The site on this bacterial [histone H3]-lysine(4) N-trimethyltransferase posed a mixed chemical problem: a strand offering backbone hydrogen bonds and greasy side chains lay beside loops rich in charge. A 77-residue minibinder had to complement both. All structures and effects on binding reported here came from computation, not experiment.

Target sequence: MVVYEVSLAPIYRPKIRRQRSTLHGWGVFALEDINKNKRIVTYDGEKITAKESADREDRYLRRGEIWCFRLNRRWVIDANVGGNVARFINHSCAPNCYSNIIDGTIWIIAGRSVKTSEELTYNYFTDGDKEIPCRCRPGCTNKL

Starting binder: QNMITITLSKEEDKKLKYLMKVAKELGLPFKRPEDFIRKALYVNDVEDEALKKGSVSSKELFELLESLIEQRKKELQ

Predicted complex (target, then binder):
């Protein structure tokens, strides 16, 4: 029998950075290669009720902003309050990341291998009733 | 606190050392078996699960290690 004791350092997160997007506003970019299915960053913010989020979302929408991420029927995360860099990750209809809710935590996860200097994107899964044009690629006609 | 224990048979340990040699030939040298194991867990995002269980089965471990090597081979093509 051969026994290995393996120290797992505090959970490593890939280095990412907010930068000016060449297409629109801010975006978040990989500072190193990121392997498929690596958890990258949590979507942080104030946990509020769905009722309270509706009022805030109306205000944000007047400015063309989306900050709220729904956890379930009762709870929403509002990244405009206590949020982190994840709030700047842009939507794409053909994204390189996906989101998943694990034990009440929203994770942004690489959906394929992501190279250094690539912009991180995920599908917001909105119904388009916000009337915000999608700008994930030239010529996209979808609405958020 | 952030430790897991992996127990291998002598045959499995020989396979681990062989895979380390393969990884080195592909430009991924590891100083110790623990570093190779850690990298395989990291790349496949299974550290939390492994810490919760305190270990990883030898079957699952070799699947992760071989996946790391196969991905490296594709990167070099």
């Amino acid at each position: 029998m051969v026994v290995y004791e393996v120290s797992l350092a505090p959970i490593y997160r890939p280095k990412i950075r907010r930068q000016r997007s060449t297409l629109h506003g801010w975006g978040v970019f990989a500072l190193e290669d990121i392997n498929k299915n690596k958890r990258i960053v949590t979507y942080d913010g104030e946990k509020i009720t769905a009722k309270e989020s509706a009022d805030r979302e109306d205000r944000y929408l007047r400015r063309g902003e989306i900050w709220c991420f729904r956890l379930n029927r009762r709870w929403v995360i509002d990244a405009n309050v206590g949020g982190n860099v994840a709030r700047f990750i842009n939507h794409s209809c053909a994204p390189n990341c996906y989101s998943n809710i694990i034990d009440g935590t929203i994770w942004i996860i690489a959906g394929r291998s992501v190279k250094t200097s690539e912009e991180l994107t995920y599908n917001y899964f909105t119904d388009g009733d916000k009337e915000i044009p999608c700008r994930c690629r030239p010529g996209c006609t979808n609405k958020l | 606190q952030n430790m897991i224990t992996i127990t291998l048979s002598k045959e499995e340990d020989k396979k681990l050392k062989y895979l380390m040699k393969v990884a080195k030939e592909l430009g991924l040298p590891f100083k110790r078996p623990e570093d190779f194991i850690r990298k395989a867990l990291y790349v496949n995002d299974v550290e939390d699960e492994a810490l919760k269980k305190g270990s990883v089965s030898s079957k699952e471990l070799f699947e992760l290690l071989e996946s790391l090597i196969e991905q490296r081979k594709k990167e070099l093509q």

The binder's strand paired with the target's, its first two helices covered target Tyr4, Val6 and Leu8, and an acidic stretch faced target Lys38 and Arg39. Each variant carried one mutation and was compared with the template, the best design up to that point. Residues belong to the binder unless labelled as the target's.

## Variant 1: p.Pro33Leu

Pro33, in helix 2, rested against target Tyr4. With leucine there, predicted binding was essentially unchanged, and the template was kept. Leucine also touched the ring, while Glu34 and Ile37 lost contact with it and Glu47 reached target Leu8. Either nonpolar residue apparently sufficed.

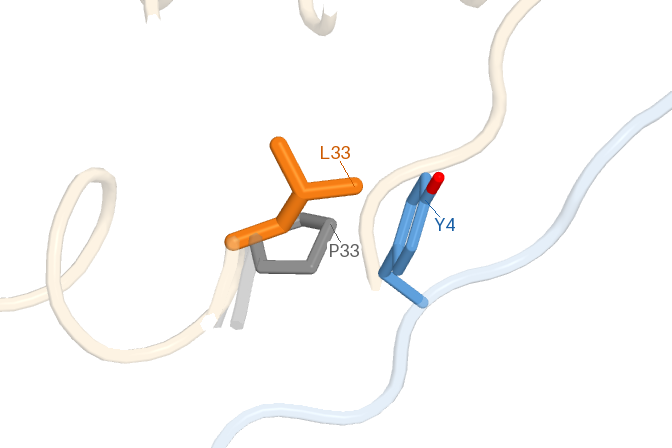
Position 33 in p.Pro33Leu beside target Tyr4, with the old side chain gray, the new one orange and the target blue. Throughout, dashed lines are the polar contacts of just the one model drawn; the description keeps to bonds found in a majority of the models.

## Variant 2: p.Pro29Ser

Pro29 lay in a loop and had no stable contact with the target. Serine gave a far better predicted binder, which became the template. It made no stable contact either, but Arg38 now packed against target Val6 and gained a hydrogen bond to target Ser7. The effect seemed indirect: a more flexible loop may have let helix 2 settle against the strand.

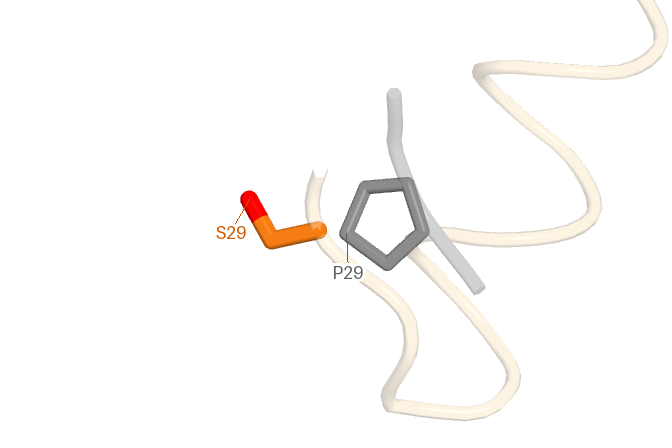
The p.Pro29Ser site, with no target residue near enough to be drawn.

## Variant 3: p.Ser9Leu

Ser9, in the loop after the binder's strand, only grazed target Met1. Computed binding went down sharply with leucine, although the new side chain packed against that methionine. The contacts did not explain the loss. Serine often caps the start of a helix, a role leucine could not have filled.

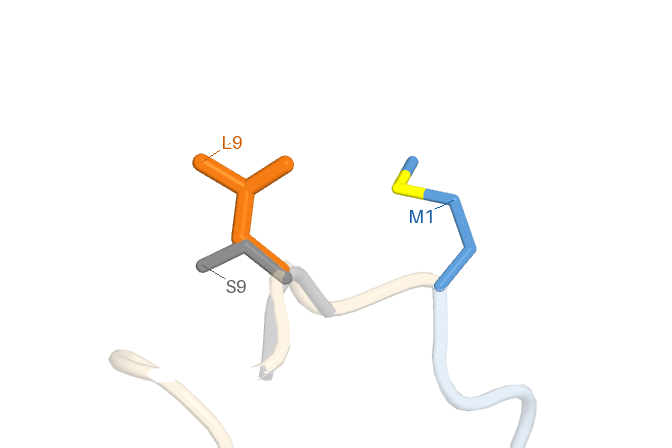
The p.Ser9Leu mutation beside target Met1.

## Variant 4: p.Asp13Ser

Asp13, in helix 1, contacted target Val2 and Tyr4 and hydrogen-bonded to the tyrosine. Serine left predicted binding about the same and was not adopted. It gave up the packing against target Tyr4 but kept the hydrogen bond and the valine contact, suggesting that a small polar group was enough, even without a charge.

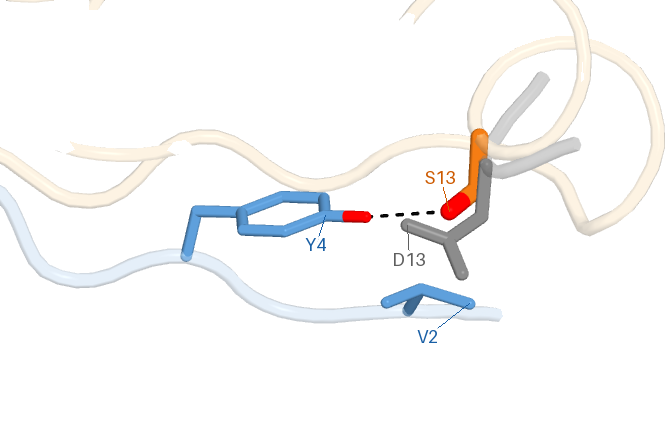
The p.Asp13Ser mutation with target Val2 and Tyr4.

## Variant 5: p.Ile37Met

Ile37, in helix 2, lay against target Tyr4 and Val6. Methionine was predicted to destabilize the complex strongly. It touched the same residues, but Arg38 lost its packing on target Val6 and its hydrogen bond to target Ser7, and Tyr42 left target Leu8. The compact, branched isoleucine probably seated the helix better than a long, flexible chain.

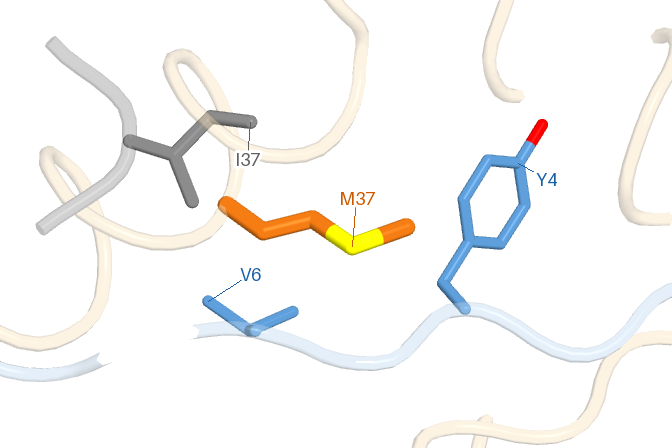
The p.Ile37Met mutation with target Tyr4 and Val6.

## Variant 6: p.Glu34Gln

Glu34, a turn earlier in helix 2, also packed against target Tyr4 and Val6. Its amide counterpart was a much poorer predicted binder. Glutamine retained those contacts, yet Arg38 lost its packing on target Val6 and Leu8 and a hydrogen bond to target Ser7. The carboxylate may have held Arg38 in position from one helical turn away.

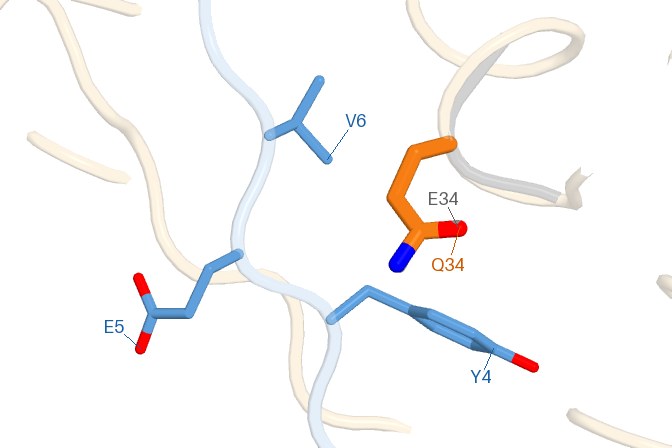
The p.Glu34Gln mutation with target Tyr4, Glu5 and Val6.

## Variant 7: p.Glu47Leu

Glu47, in helix 3, packed against target Ile11, hydrogen-bonded to the backbone of target Tyr12 and formed a salt bridge with target Lys38. Leucine greatly reduced predicted binding. It packed against target Leu8 and Ile11 but could make neither polar interaction, and Arg38 and Tyr42 lost contacts too. New polar contacts from Asp45 and Asp48 apparently did not compensate.

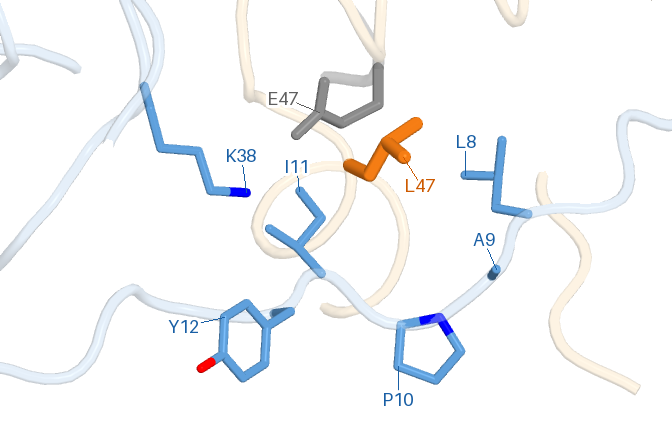
The p.Glu47Leu mutation with target Leu8 to Tyr12 and Lys38.

## Variant 8: p.Glu47Met

Methionine, unbranched like glutamate, was next placed at the position that linked target Ile11, Tyr12 and Lys38. Computed binding fell steeply. Met47 packed only against target Leu8, which Arg38 and Tyr42 no longer touched. Similar reach seemed to be no substitute for the carboxylate.

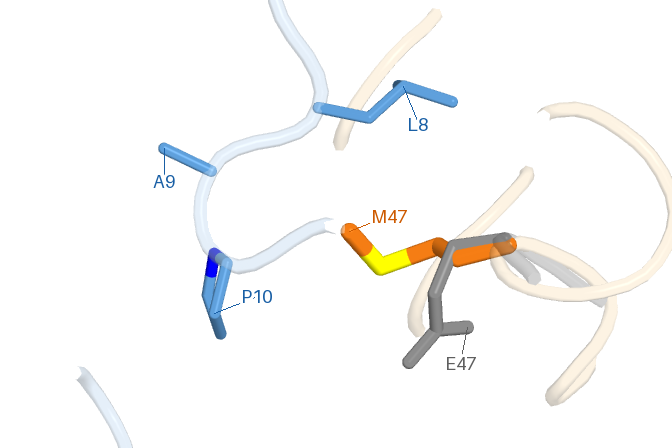
The p.Glu47Met mutation with target Leu8, Ala9 and Pro10.

## Variant 9: p.Ile37Glu

This mutation put an acid where isoleucine covered target Tyr4 and Val6. The result was a far poorer predicted binder. Glutamate still touched both, but Arg38 lost contacts along the target strand, much as with methionine. Loss of the branched shape could account for both results, with a charge against a nonpolar surface probably adding a penalty here.

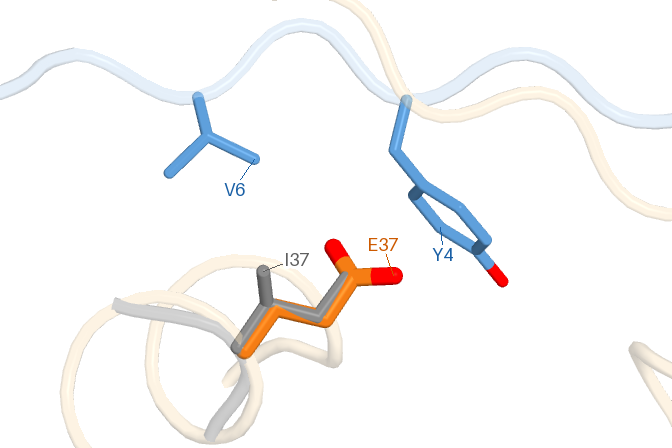
The p.Ile37Glu mutation with target Tyr4 and Val6.

## Variant 10: p.Asp13Met

Methionine replaced the aspartate that touched target Val2 and hydrogen-bonded to target Tyr4. Predicted binding was severely reduced. The complex could not be modelled reliably, so no new contacts could be assigned. Since serine had been tolerated, added bulk or the missing hydrogen bond was a likelier cause than lost charge.

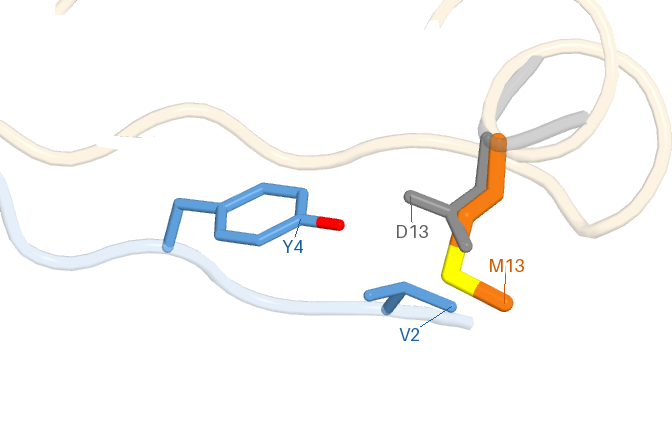
The p.Asp13Met variant laid onto the template's pose, with target Val2 and Tyr4.

## Variant 11: p.Glu47Val

Short, branched valine took the place of the glutamate paired with target Lys38 and the Tyr12 backbone. It was predicted to destabilize the complex substantially. Valine packed against target Leu8 and Ile11 without either polar bond, and Arg38 and Tyr42 again shed contacts. Nonpolar packing appeared insufficient here whatever the side chain's shape.

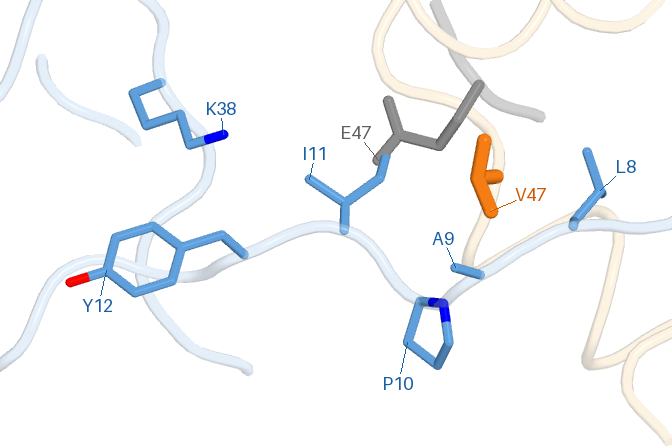
The p.Glu47Val mutation with target Leu8 to Tyr12 and Lys38.

## Variant 12: p.Glu75His

Glu75, in helix 4, sat close to the like charge of target Asp33. Histidine plainly improved predicted binding, and this variant, still carrying Ser29, became the template. His75 hydrogen-bonded to target Asp33 and packed against it and target Lys115, while binder Lys39 gained a salt bridge with target Glu32. Exchanging a repulsion for a hydrogen bond probably let this edge of the interface close.

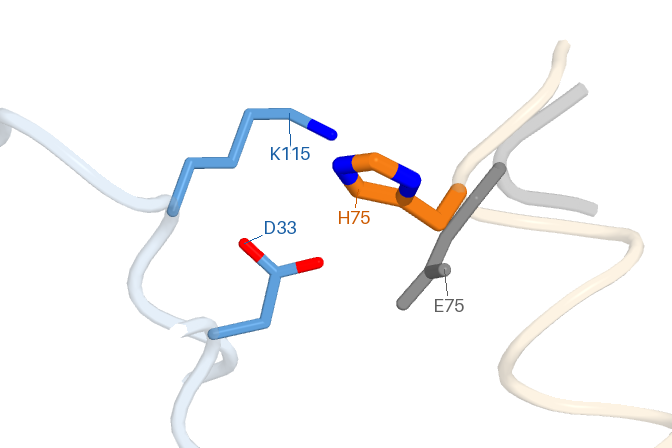
The p.Glu75His mutation with target Asp33 and Lys115.

## Variant 13: p.Arg38Asn

Arg38, in helix 2, packed against target Val6 and Leu8 and hydrogen-bonded to target Ser7, including its backbone. With asparagine, computed binding went down by a wide margin. The packing and the backbone bond survived, but the other bond to the serine did not. Tyr42 also left target Leu8, Ala9 and Tyr12 and packed against target Lys38. Arginine's reach and multiple donors likely helped organize this region.

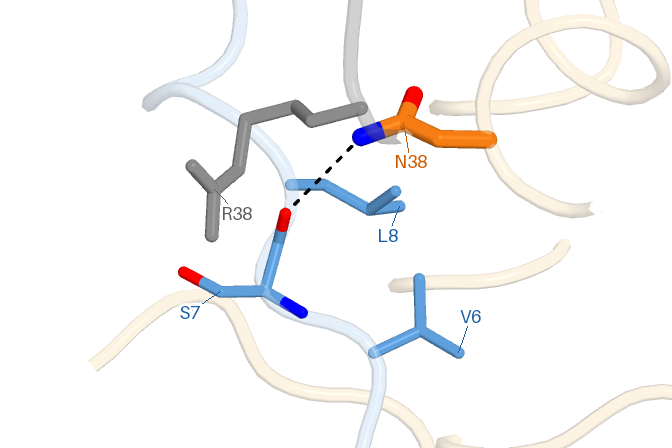
The p.Arg38Asn mutation with target Val6, Ser7 and Leu8.

## Variant 14: p.Asp45Val

Asp45, in the loop before helix 3, formed salt bridges with target Lys38 and Arg39 and hydrogen-bonded to the latter's backbone. Valine made a much poorer predicted binder. It merely packed against target Asn37 and Lys38, and Asp48 lost its backbone bond to target Pro10. The basic patch had presumably been deprived of a key counter-charge.

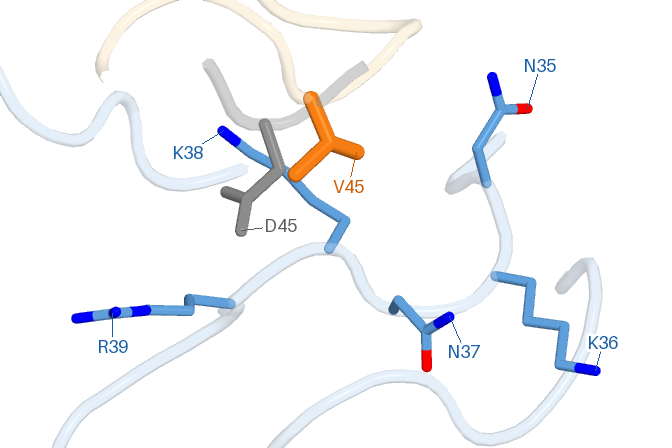
The p.Asp45Val mutation with target Asn35 to Arg39.

## Variant 15: p.Glu47Asp

Aspartate kept the charge but shortened the side chain that reached target Ile11, Tyr12 and Lys38. Predicted binding was heavily reduced. Asp47 only brushed the target, and Arg38, Val43 and Asp48 lost hydrogen bonds, although Asp45 gained a salt bridge with target Arg13. The position seemed to need glutamate's length as well as its charge.

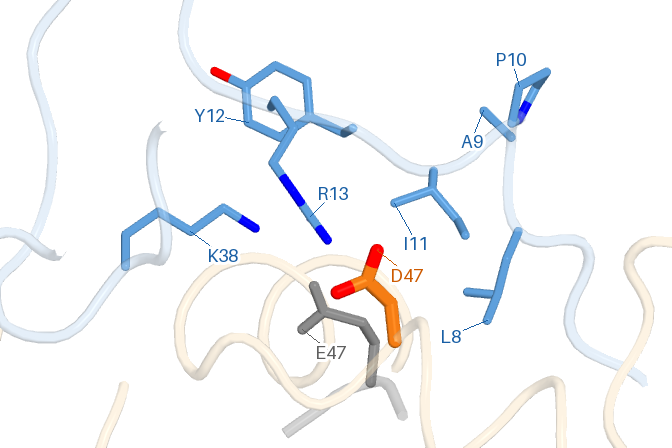
The p.Glu47Asp mutation with target Leu8 to Arg13 and Lys38.

## Variant 16: p.Leu41Pro

Leu41, in helix 2, packed against target Leu8. Proline was predicted to destabilize the complex severely, and no dependable binding arrangement emerged. Lacking a backbone NH, proline may have distorted the helix as well as removing leucine's nonpolar contact.

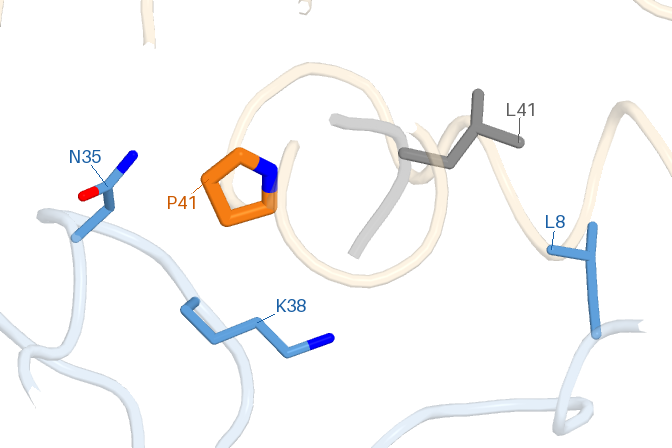
The p.Leu41Pro variant laid onto the template's pose, with target Leu8, Asn35 and Lys38.

## Variant 17: p.Glu47Met

This mutation was repeated on the His75 template, where Glu47 still engaged target Ile11, Tyr12 and Lys38. Computed binding again dropped sharply. Methionine packed against target Leu8, Ala9 and Ile11 but lacked glutamate's polar bonds. Arg38 lost contacts and binder Lys39 lost its salt bridge, for which gains at Ile4 and Asp45 apparently could not make up.

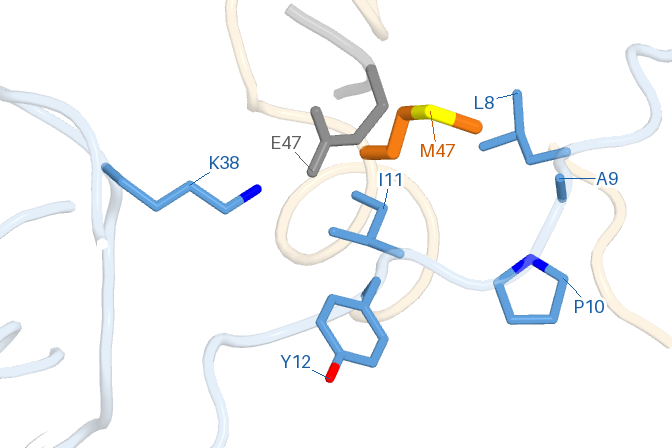
The p.Glu47Met mutation on the later template, with target Leu8 to Tyr12 and Lys38.

## Final design and requirements of the site

The best design carried p.Pro29Ser and p.Glu75His. It was a far better predicted binder than the start, with a confidently modelled interface.

Final binder: QNMITITLSKEEDKKLKYLMKVAKELGLSFKRPEDFIRKALYVNDVEDEALKKGSVSSKELFELLESLIEQRKKHLQ

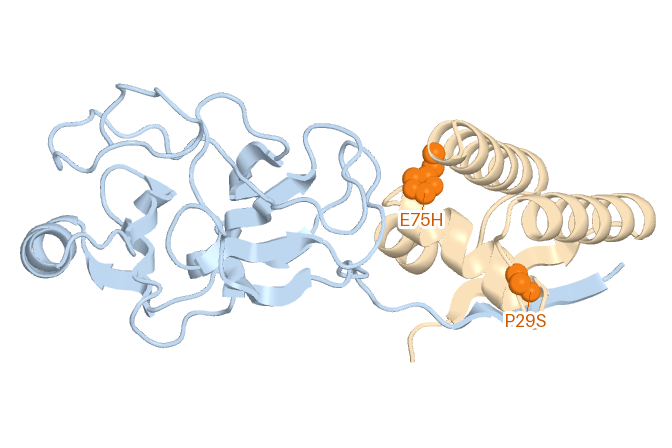
The final complex, with the target pale blue, the binder pale orange and the mutated side chains as orange spheres.

The modelled interface rested on backbone pairing of Asn2, Ile4, Ile6 and Leu8 with target residues 2 to 8, which was never varied. Over that strand, the predictions favored branched, nonpolar Ile37, helix-compatible Leu41, acidic Glu34 and the long hydrogen-bond donor Arg38. Position 13 accepted a small polar partner for target Tyr4, and position 33 either proline or leucine.

At the target's basic loop, the predictions favored Asp45 and a full-length glutamate at 47. They also preferred histidine to an acid opposite target Asp33, and serine at loop positions 9 and 29. They disfavored proline at 41, methionine at 13, methionine or glutamate at 37, shortening Arg38 or Glu47, and trading charge-paired acids for hydrophobic residues, even where these added packing.